The target is a bacterial AraC family transcriptional regulator, or possibly one domain of it.

Target sequence: MSAKLMLNERHSLSEISFVEIVVWRLPLPLSGSHHDFKYRLALIVNGRCVLRYDNEAGKGDHRHKGEEEIPYFFTTPQALLYDFWQNVDNWRP

Starting binder sequence: DEEEFEFEDPEDEIWHILLFGIVFLGRYPKYFKKEEREEALEFFFKGEIDMETEKLLKELFKSKGNEKKIKKNFRKLLKYLRRKFR

Structure prediction before any mutation:
Amino acid sequence: MSAKLMLNERHSLSEISFVEIVVWRLPLPLSGSHHDFKYRLALIVNGRCVLRYDNEAGKGDHRHKGEEEIPYFFTTPQALLYDFWQNVDNWRP
Amino acid sequence: DEEEFEFEDPEDEIWHILLFGIVFLGRYPKYFKKEEREEALEFFFKGEIDMETEKLLKELFKSKGNEKKIKKNFRKLLKYLRRKFR
């Protein structure tokens, strides 16, 4: 089996903001990972990424709040998406 | 068909529908009461997607671009989920 694209979505939230949501299911976990998903979730506001969850950069599961990089405890893709949307809903300029 | 991927493995299709459902509920924050959106998400976390839930989600997804249909189909989905988990 090969990598399977599970989600590839880009949605405007306002005239100045949008989200980008990409999730893959991999045939084998990324090196050092305990799960078989690869993902990138981003909120872009005025052309700047202000929130991001990803594990593509070889740094494991992590999230970005502005310039701050924080380890993220991944459990399921459902929880990942829920956590992302909670942060999007609570985001303030 | 443009909102669905074709999968050989039924588990992958179930994952896609579930995850897309979560995305769909999040991208229209003003179409849904926050409490009802959170309630629907909790049902998704509690159990497996059954055939009726899958059907109702697909109907909801086909409503894209039409606020009135989106609200109608979400109410149908939530009513079913409330009954199923009572």

All structures and outcomes here are predictions from a model, and none has been checked by experiment.

Trial 1. Binder L19, in the second helix, rests against target L7, P77, Q78 and L81. Where does the L19W variant land in predicted binding relative to the parent sequence, meaning the best design so far?

Result: Far below it. The model finds no reliable placement for the variant on the target. Tryptophan is probably too bulky for the largely nonpolar space that leucine occupies.

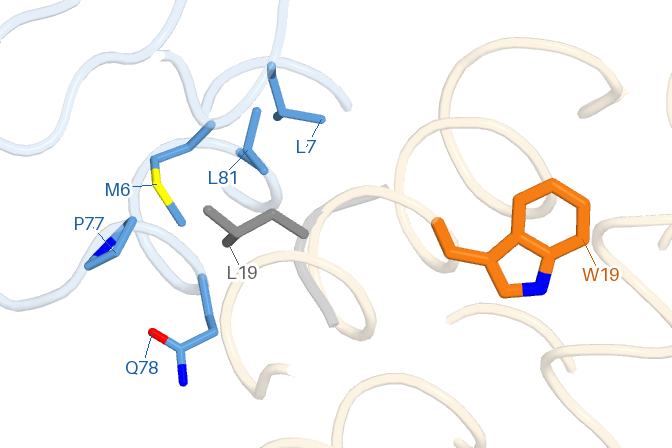
L19W laid onto the parent's pose, with the old side chain gray, the new one orange, and target M6, L7, P77, Q78 and L81 blue. Each close-up shows one of several predicted models, with close polar atoms joined by dashes; only those that persist from model to model count as bonds in the text.

Trial 2. L19F puts a phenyl ring in place of the same binder leucine, beside target L7, P77, Q78 and L81. Is the variant predicted to bind worse than the parent sequence?

Result: Yes, far worse, and its bound position is uncertain. Phenylalanine is hydrophobic like leucine, so the site appears to select for size and shape as well.

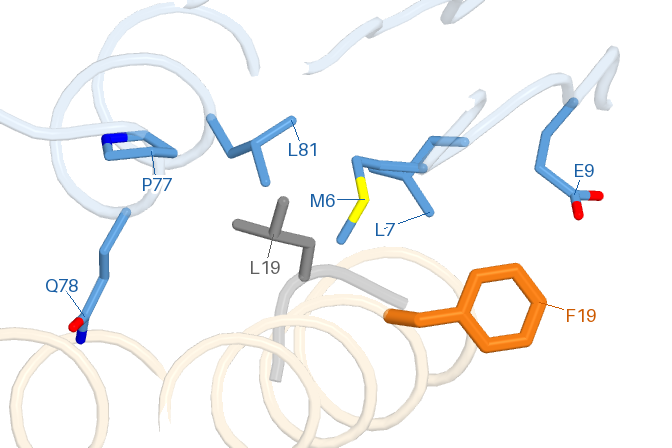
L19F among target M6, L7, E9, P77, Q78 and L81.

Trial 3. Binder D12, early in the second helix, forms salt bridges with target K4 and R25. Does D12V reduce the binder's predicted affinity?

Result: Yes, predicted affinity decreases, and no dependable complex emerges. Valine has no charge to pair with the two basic side chains, which likely accounts for the loss.

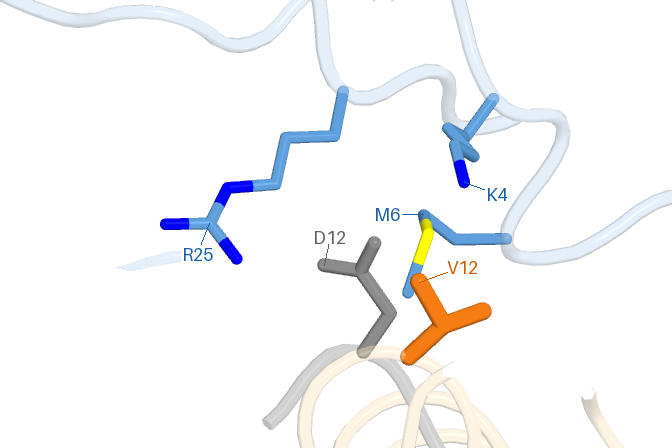
D12V laid onto the parent's pose, near target K4, M6 and R25.

Trial 4. Binder E11, also in the second helix, only grazes target R25. Does the E11T variant lose affinity in the model?

Result: Yes, computed affinity is lost, and the binding arrangement becomes unclear. So faint a contact does not explain this well. Glutamate may offer a longer-range attraction to R25, or support the helix better than threonine does.

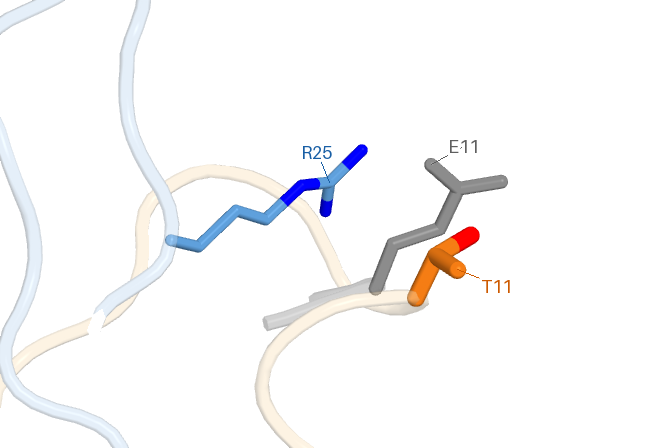
E11T beside target R25.

Trial 5. L19V shortens the binder side chain that meets target L7, P77, Q78 and L81. Would you expect this mutation to make a weaker binder?

Result: Yes, the prediction is a weaker binder with no settled position, though the drop is smaller than with the aromatic residues. Valine probably falls short of the surface that leucine reaches, and it is less suited to a helix.

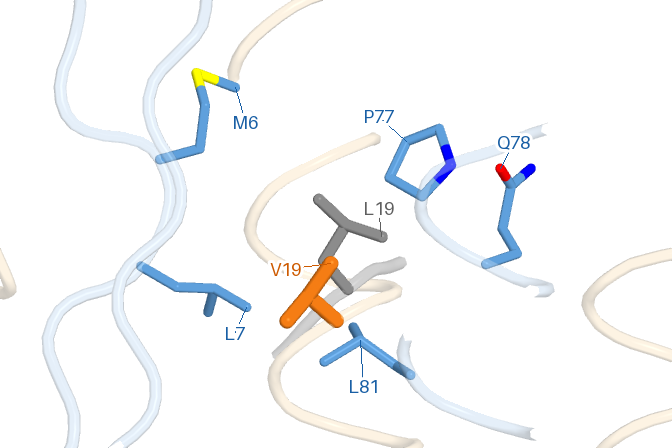
L19V laid onto the parent's pose, with target M6, L7, P77, Q78 and L81.

Trial 6. E11D keeps the charge of the binder glutamate that brushes target R25 but shortens it by one carbon. How would you rate its effect on predicted binding?

Result: Harmful, most likely. The model cannot place this variant with any certainty. Negative charge alone seems insufficient here. Aspartate and threonine both form helices less readily than glutamate, which could account for both results.

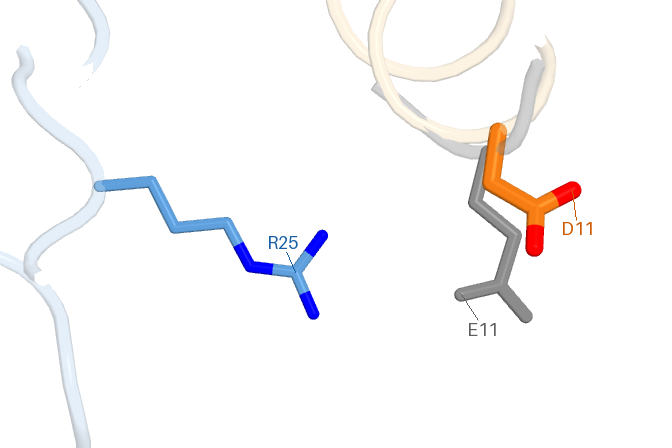
E11D beside target R25.

Trial 7. Binder V23, in the second helix, lies against target L7, E9, I21 and L81. Where does the V23T variant land relative to the parent sequence?

Result: On par in predicted binding, so the mutation is not kept. T23 leans on target W85 instead, while binder D12 gains packing against target K4 and M6, and binder W15 against target F37. Threonine is close to valine in size and shape, and the new contacts may offset those given up.

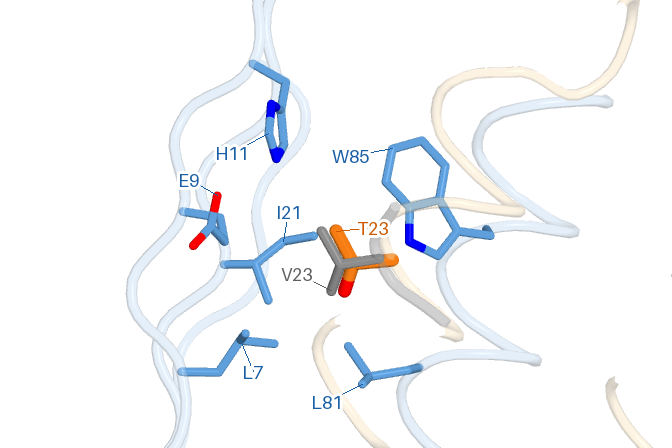
V23T with target L7, E9, H11, I21, L81 and W85.

Trial 8. D12W places a large aromatic group where the binder's aspartate pairs with target K4 and R25. Is the variant expected to bind worse than the parent sequence?

Result: Yes, it is predicted to bind worse, with no clear way of sitting on the target. Small and large uncharged replacements both fare poorly, which points to the missing salt bridges as the shared cause.

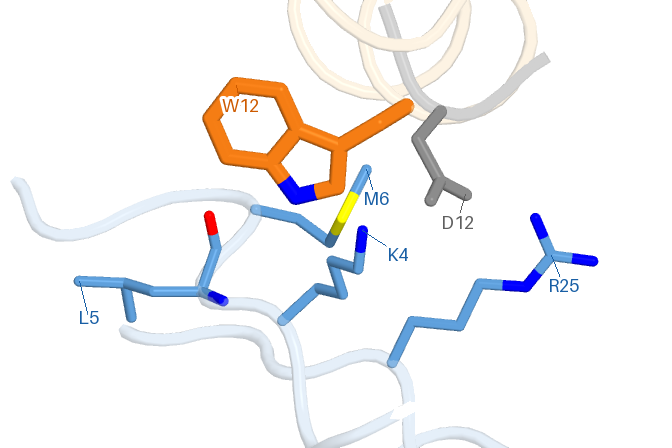
D12W laid onto the parent's pose, near target K4, L5, M6 and R25.

Trial 9. Binder I22, in the second helix, presses against target Q78 and L81. Does I22G reduce the modelled affinity?

Result: Yes, modelled affinity falls, and the complex is poorly defined. Glycine removes the packing side chain and also makes a helix more flexible. Either effect could be responsible.

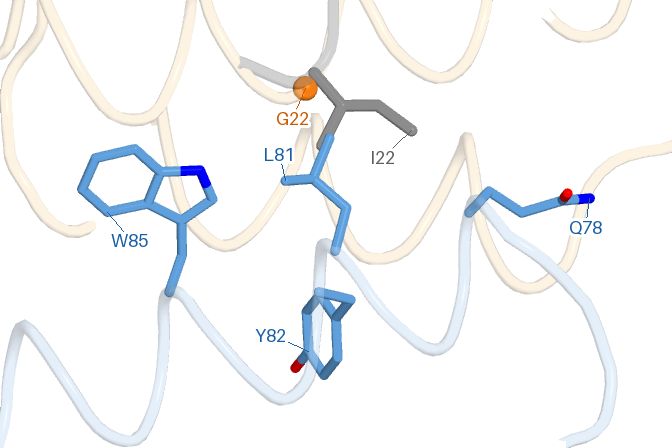
I22G facing target Q78, L81, Y82 and W85.

Trial 10. Binder F45, in the third helix, covers Q78, A79 and Y82 on a target helix. Does the F45M variant lose affinity in the model?

Result: No, it gains predicted affinity and becomes the parent sequence. M45 touches the same target residues, so the contacts alone do not explain the gain. Flexible methionine may follow the helix surface more closely than a rigid ring can.

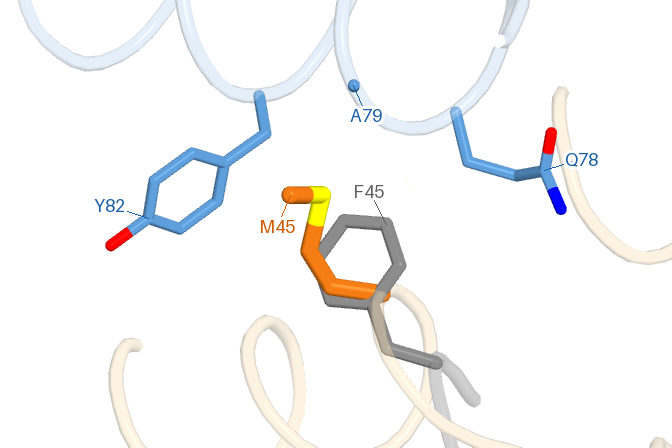
F45M against target Q78, A79 and Y82.

Trial 11. L19K introduces a positive charge where the binder's leucine contacts target L7, P77, Q78 and L81. Would you expect a weaker binder than the parent sequence, which now carries F45M?

Result: Yes, a far weaker one by prediction, with no trustworthy bound structure. Burying a charge among nonpolar groups is probably costly. Taken together, the substitutions suggest that this site needs both the shape and the hydrophobicity of leucine.

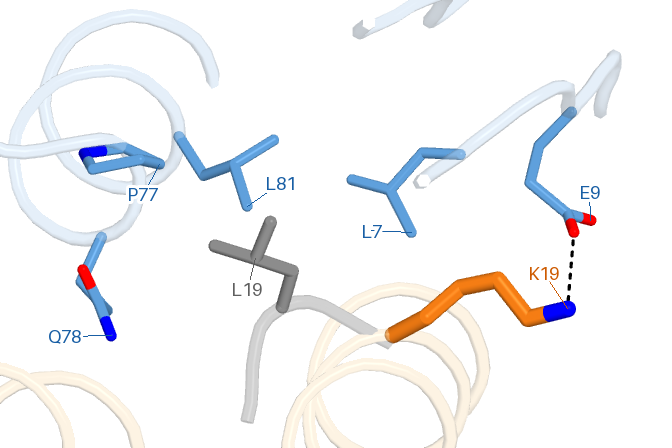
L19K among target L7, E9, P77, Q78 and L81.

Trial 12. Binder W15, in the second helix, sits against target P77 and Q78. How would you rate W15L for its effect on predicted binding?

Result: Beneficial, most likely, and by a large margin, so it joins F45M in the parent sequence. L15 keeps the contact with target P77, gives up Q78, and reaches M6 and F37 on the target's strands. The smaller, branched side chain seems to settle into a hydrophobic patch that tryptophan fits less well.

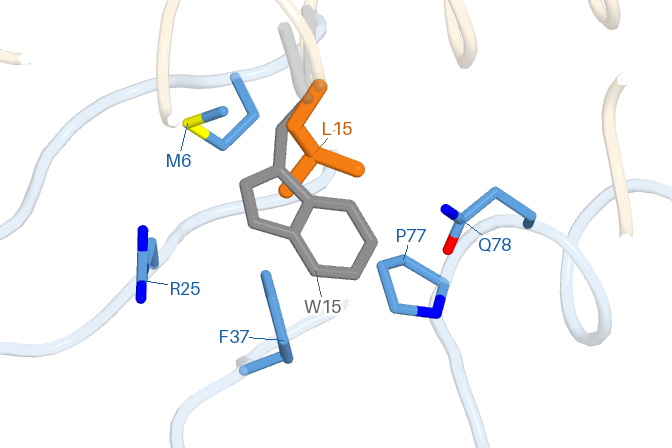
W15L with target M6, R25, F37, P77 and Q78.

Trial 13. Binder F44, in the third helix, makes only glancing contact with target Q78. Where does the F44L variant land relative to the parent sequence?

Result: Above it in predicted binding, and the parent sequence becomes W15L/F44L/F45M. L44 stays at the fringe of target Q78, but binder E42 gains a hydrogen bond to target Y82. The benefit may therefore be indirect, through a small adjustment in how the third helix sits.

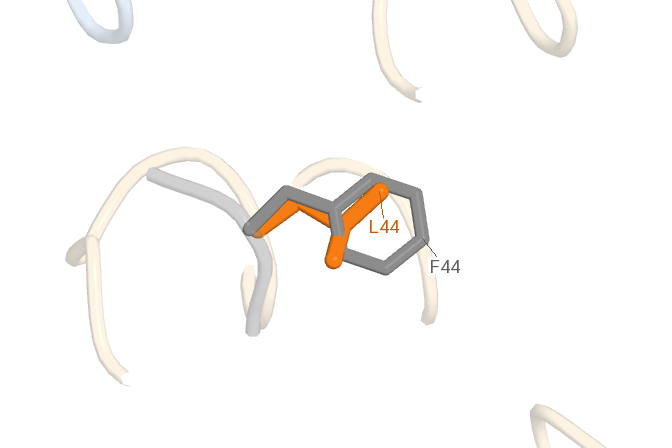
F44L, with no target residue near enough to draw.

Trial 14. Binder A40, also in the third helix, has no consistent contact with the target. Is the binder predicted to bind worse after A40G than the parent sequence does?

Result: No, predicted binding is about the same, and the parent sequence stays as it is. G40 likewise makes no lasting contact, while binder M45 regains packing against target Q78 without evident benefit. Distance from the interface may explain why glycine is tolerated.

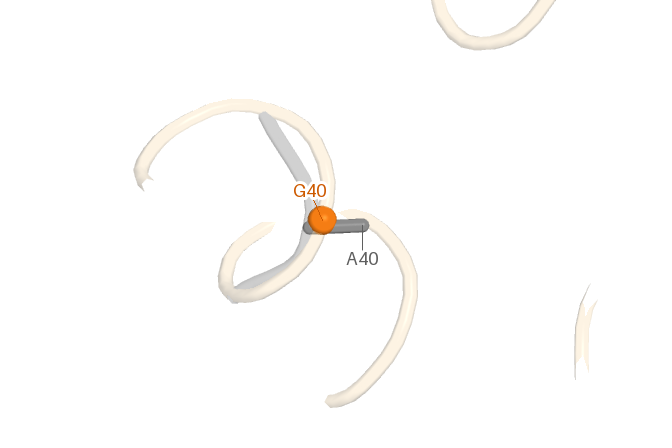
A40G, with no target residue near enough to draw.

Trial 15. In the current parent sequence, binder V23 contacts target L7, I21 and L81. Does V23A reduce the computed affinity?

Result: Yes, computed affinity decreases, so valine stays. A23 only skims those residues and target W85. Binder L19 loses its contact with target L7, and binder E38 loses its hydrogen bond and packing with target Y82 while approaching the like-charged target D89. A new salt bridge from binder R27 to target E9 does not appear to compensate. Since threonine is tolerated in the starting design, this position probably needs about the bulk of valine more than strict hydrophobicity.

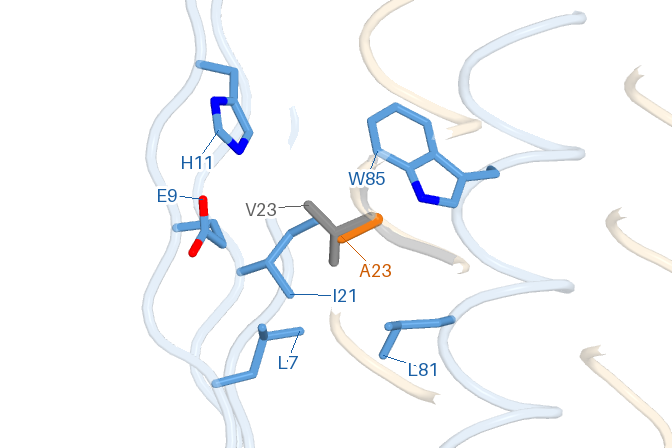
V23A with target L7, E9, H11, I21, L81 and W85.

Trial 16. Binder E6, in the first helix, forms no persistent contact with the target. Does the E6R variant lose affinity in the model?

Result: No, predicted affinity is preserved, and the mutation is not carried forward. R6 also lacks a regular partner on the target, which probably explains why reversing the charge matters so little.

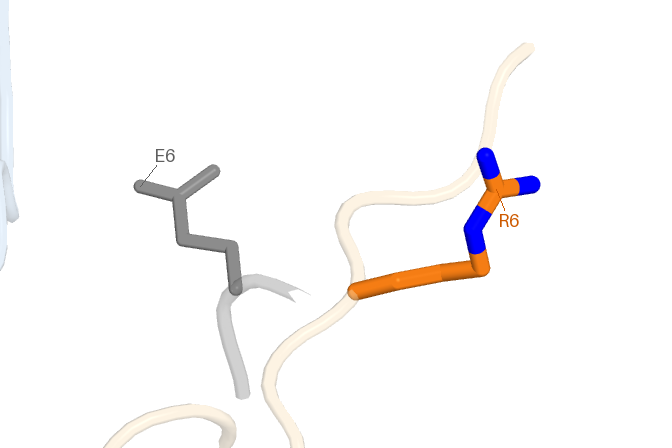
E6R, with the parent binder laid onto the new pose and no target residue near enough to draw.

The best design overall is W15L/F44L/F45M. It is predicted to bind far better than the starting design, and its modelled interface is well defined.

Final binder sequence: DEEEFEFEDPEDEILHILLFGIVFLGRYPKYFKKEEREEALEFLMKGEIDMETEKLLKELFKSKGNEKKIKKNFRKLLKYLRRKFR

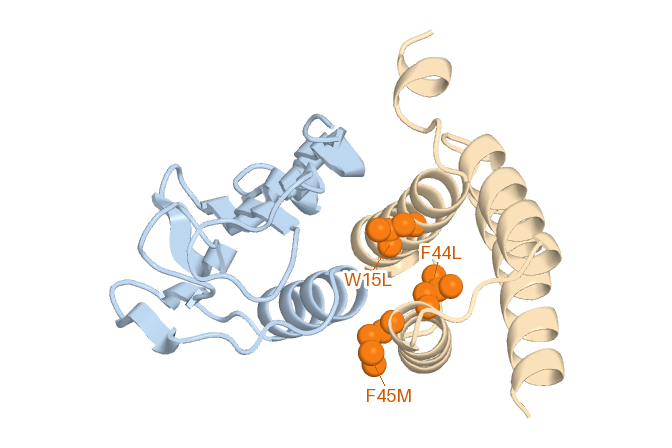
The whole final complex, with the target pale blue, the binder pale orange, and the side chains changed by W15L/F44L/F45M as orange spheres.

The predictions favor a binder whose second helix lays medium-sized aliphatic side chains across the target's strand residues M6, L7, I21 and F37 and helix residues P77, Q78 and L81. Binder position 19 is the most demanding of those tried, with leucine preferred to aromatic, shorter and positively charged replacements. Leucine is also strongly preferred to tryptophan at 15. Isoleucine suits 22, and 23 calls for a side chain about the size of valine.

Around this core, the predictions favor binder D12 paired with target K4 and R25, and glutamate at binder position 11. On the third helix, they favor methionine at 45, against target A79 and Y82, and leucine at 44. The final model also has binder E38, L41 and E42 gathered around target Y82, hydrogen bonds from binder H16 to the backbone of target M6 and from binder R27 to target H11, and a salt bridge from binder R37 to target D89, although no trial mutates these positions. The choices to avoid in the binder are the aromatic residues tried at 15, 19, 44 and 45, lysine at 19, loss of the acid at 12, and shorter side chains at 11, 19, 22 and 23.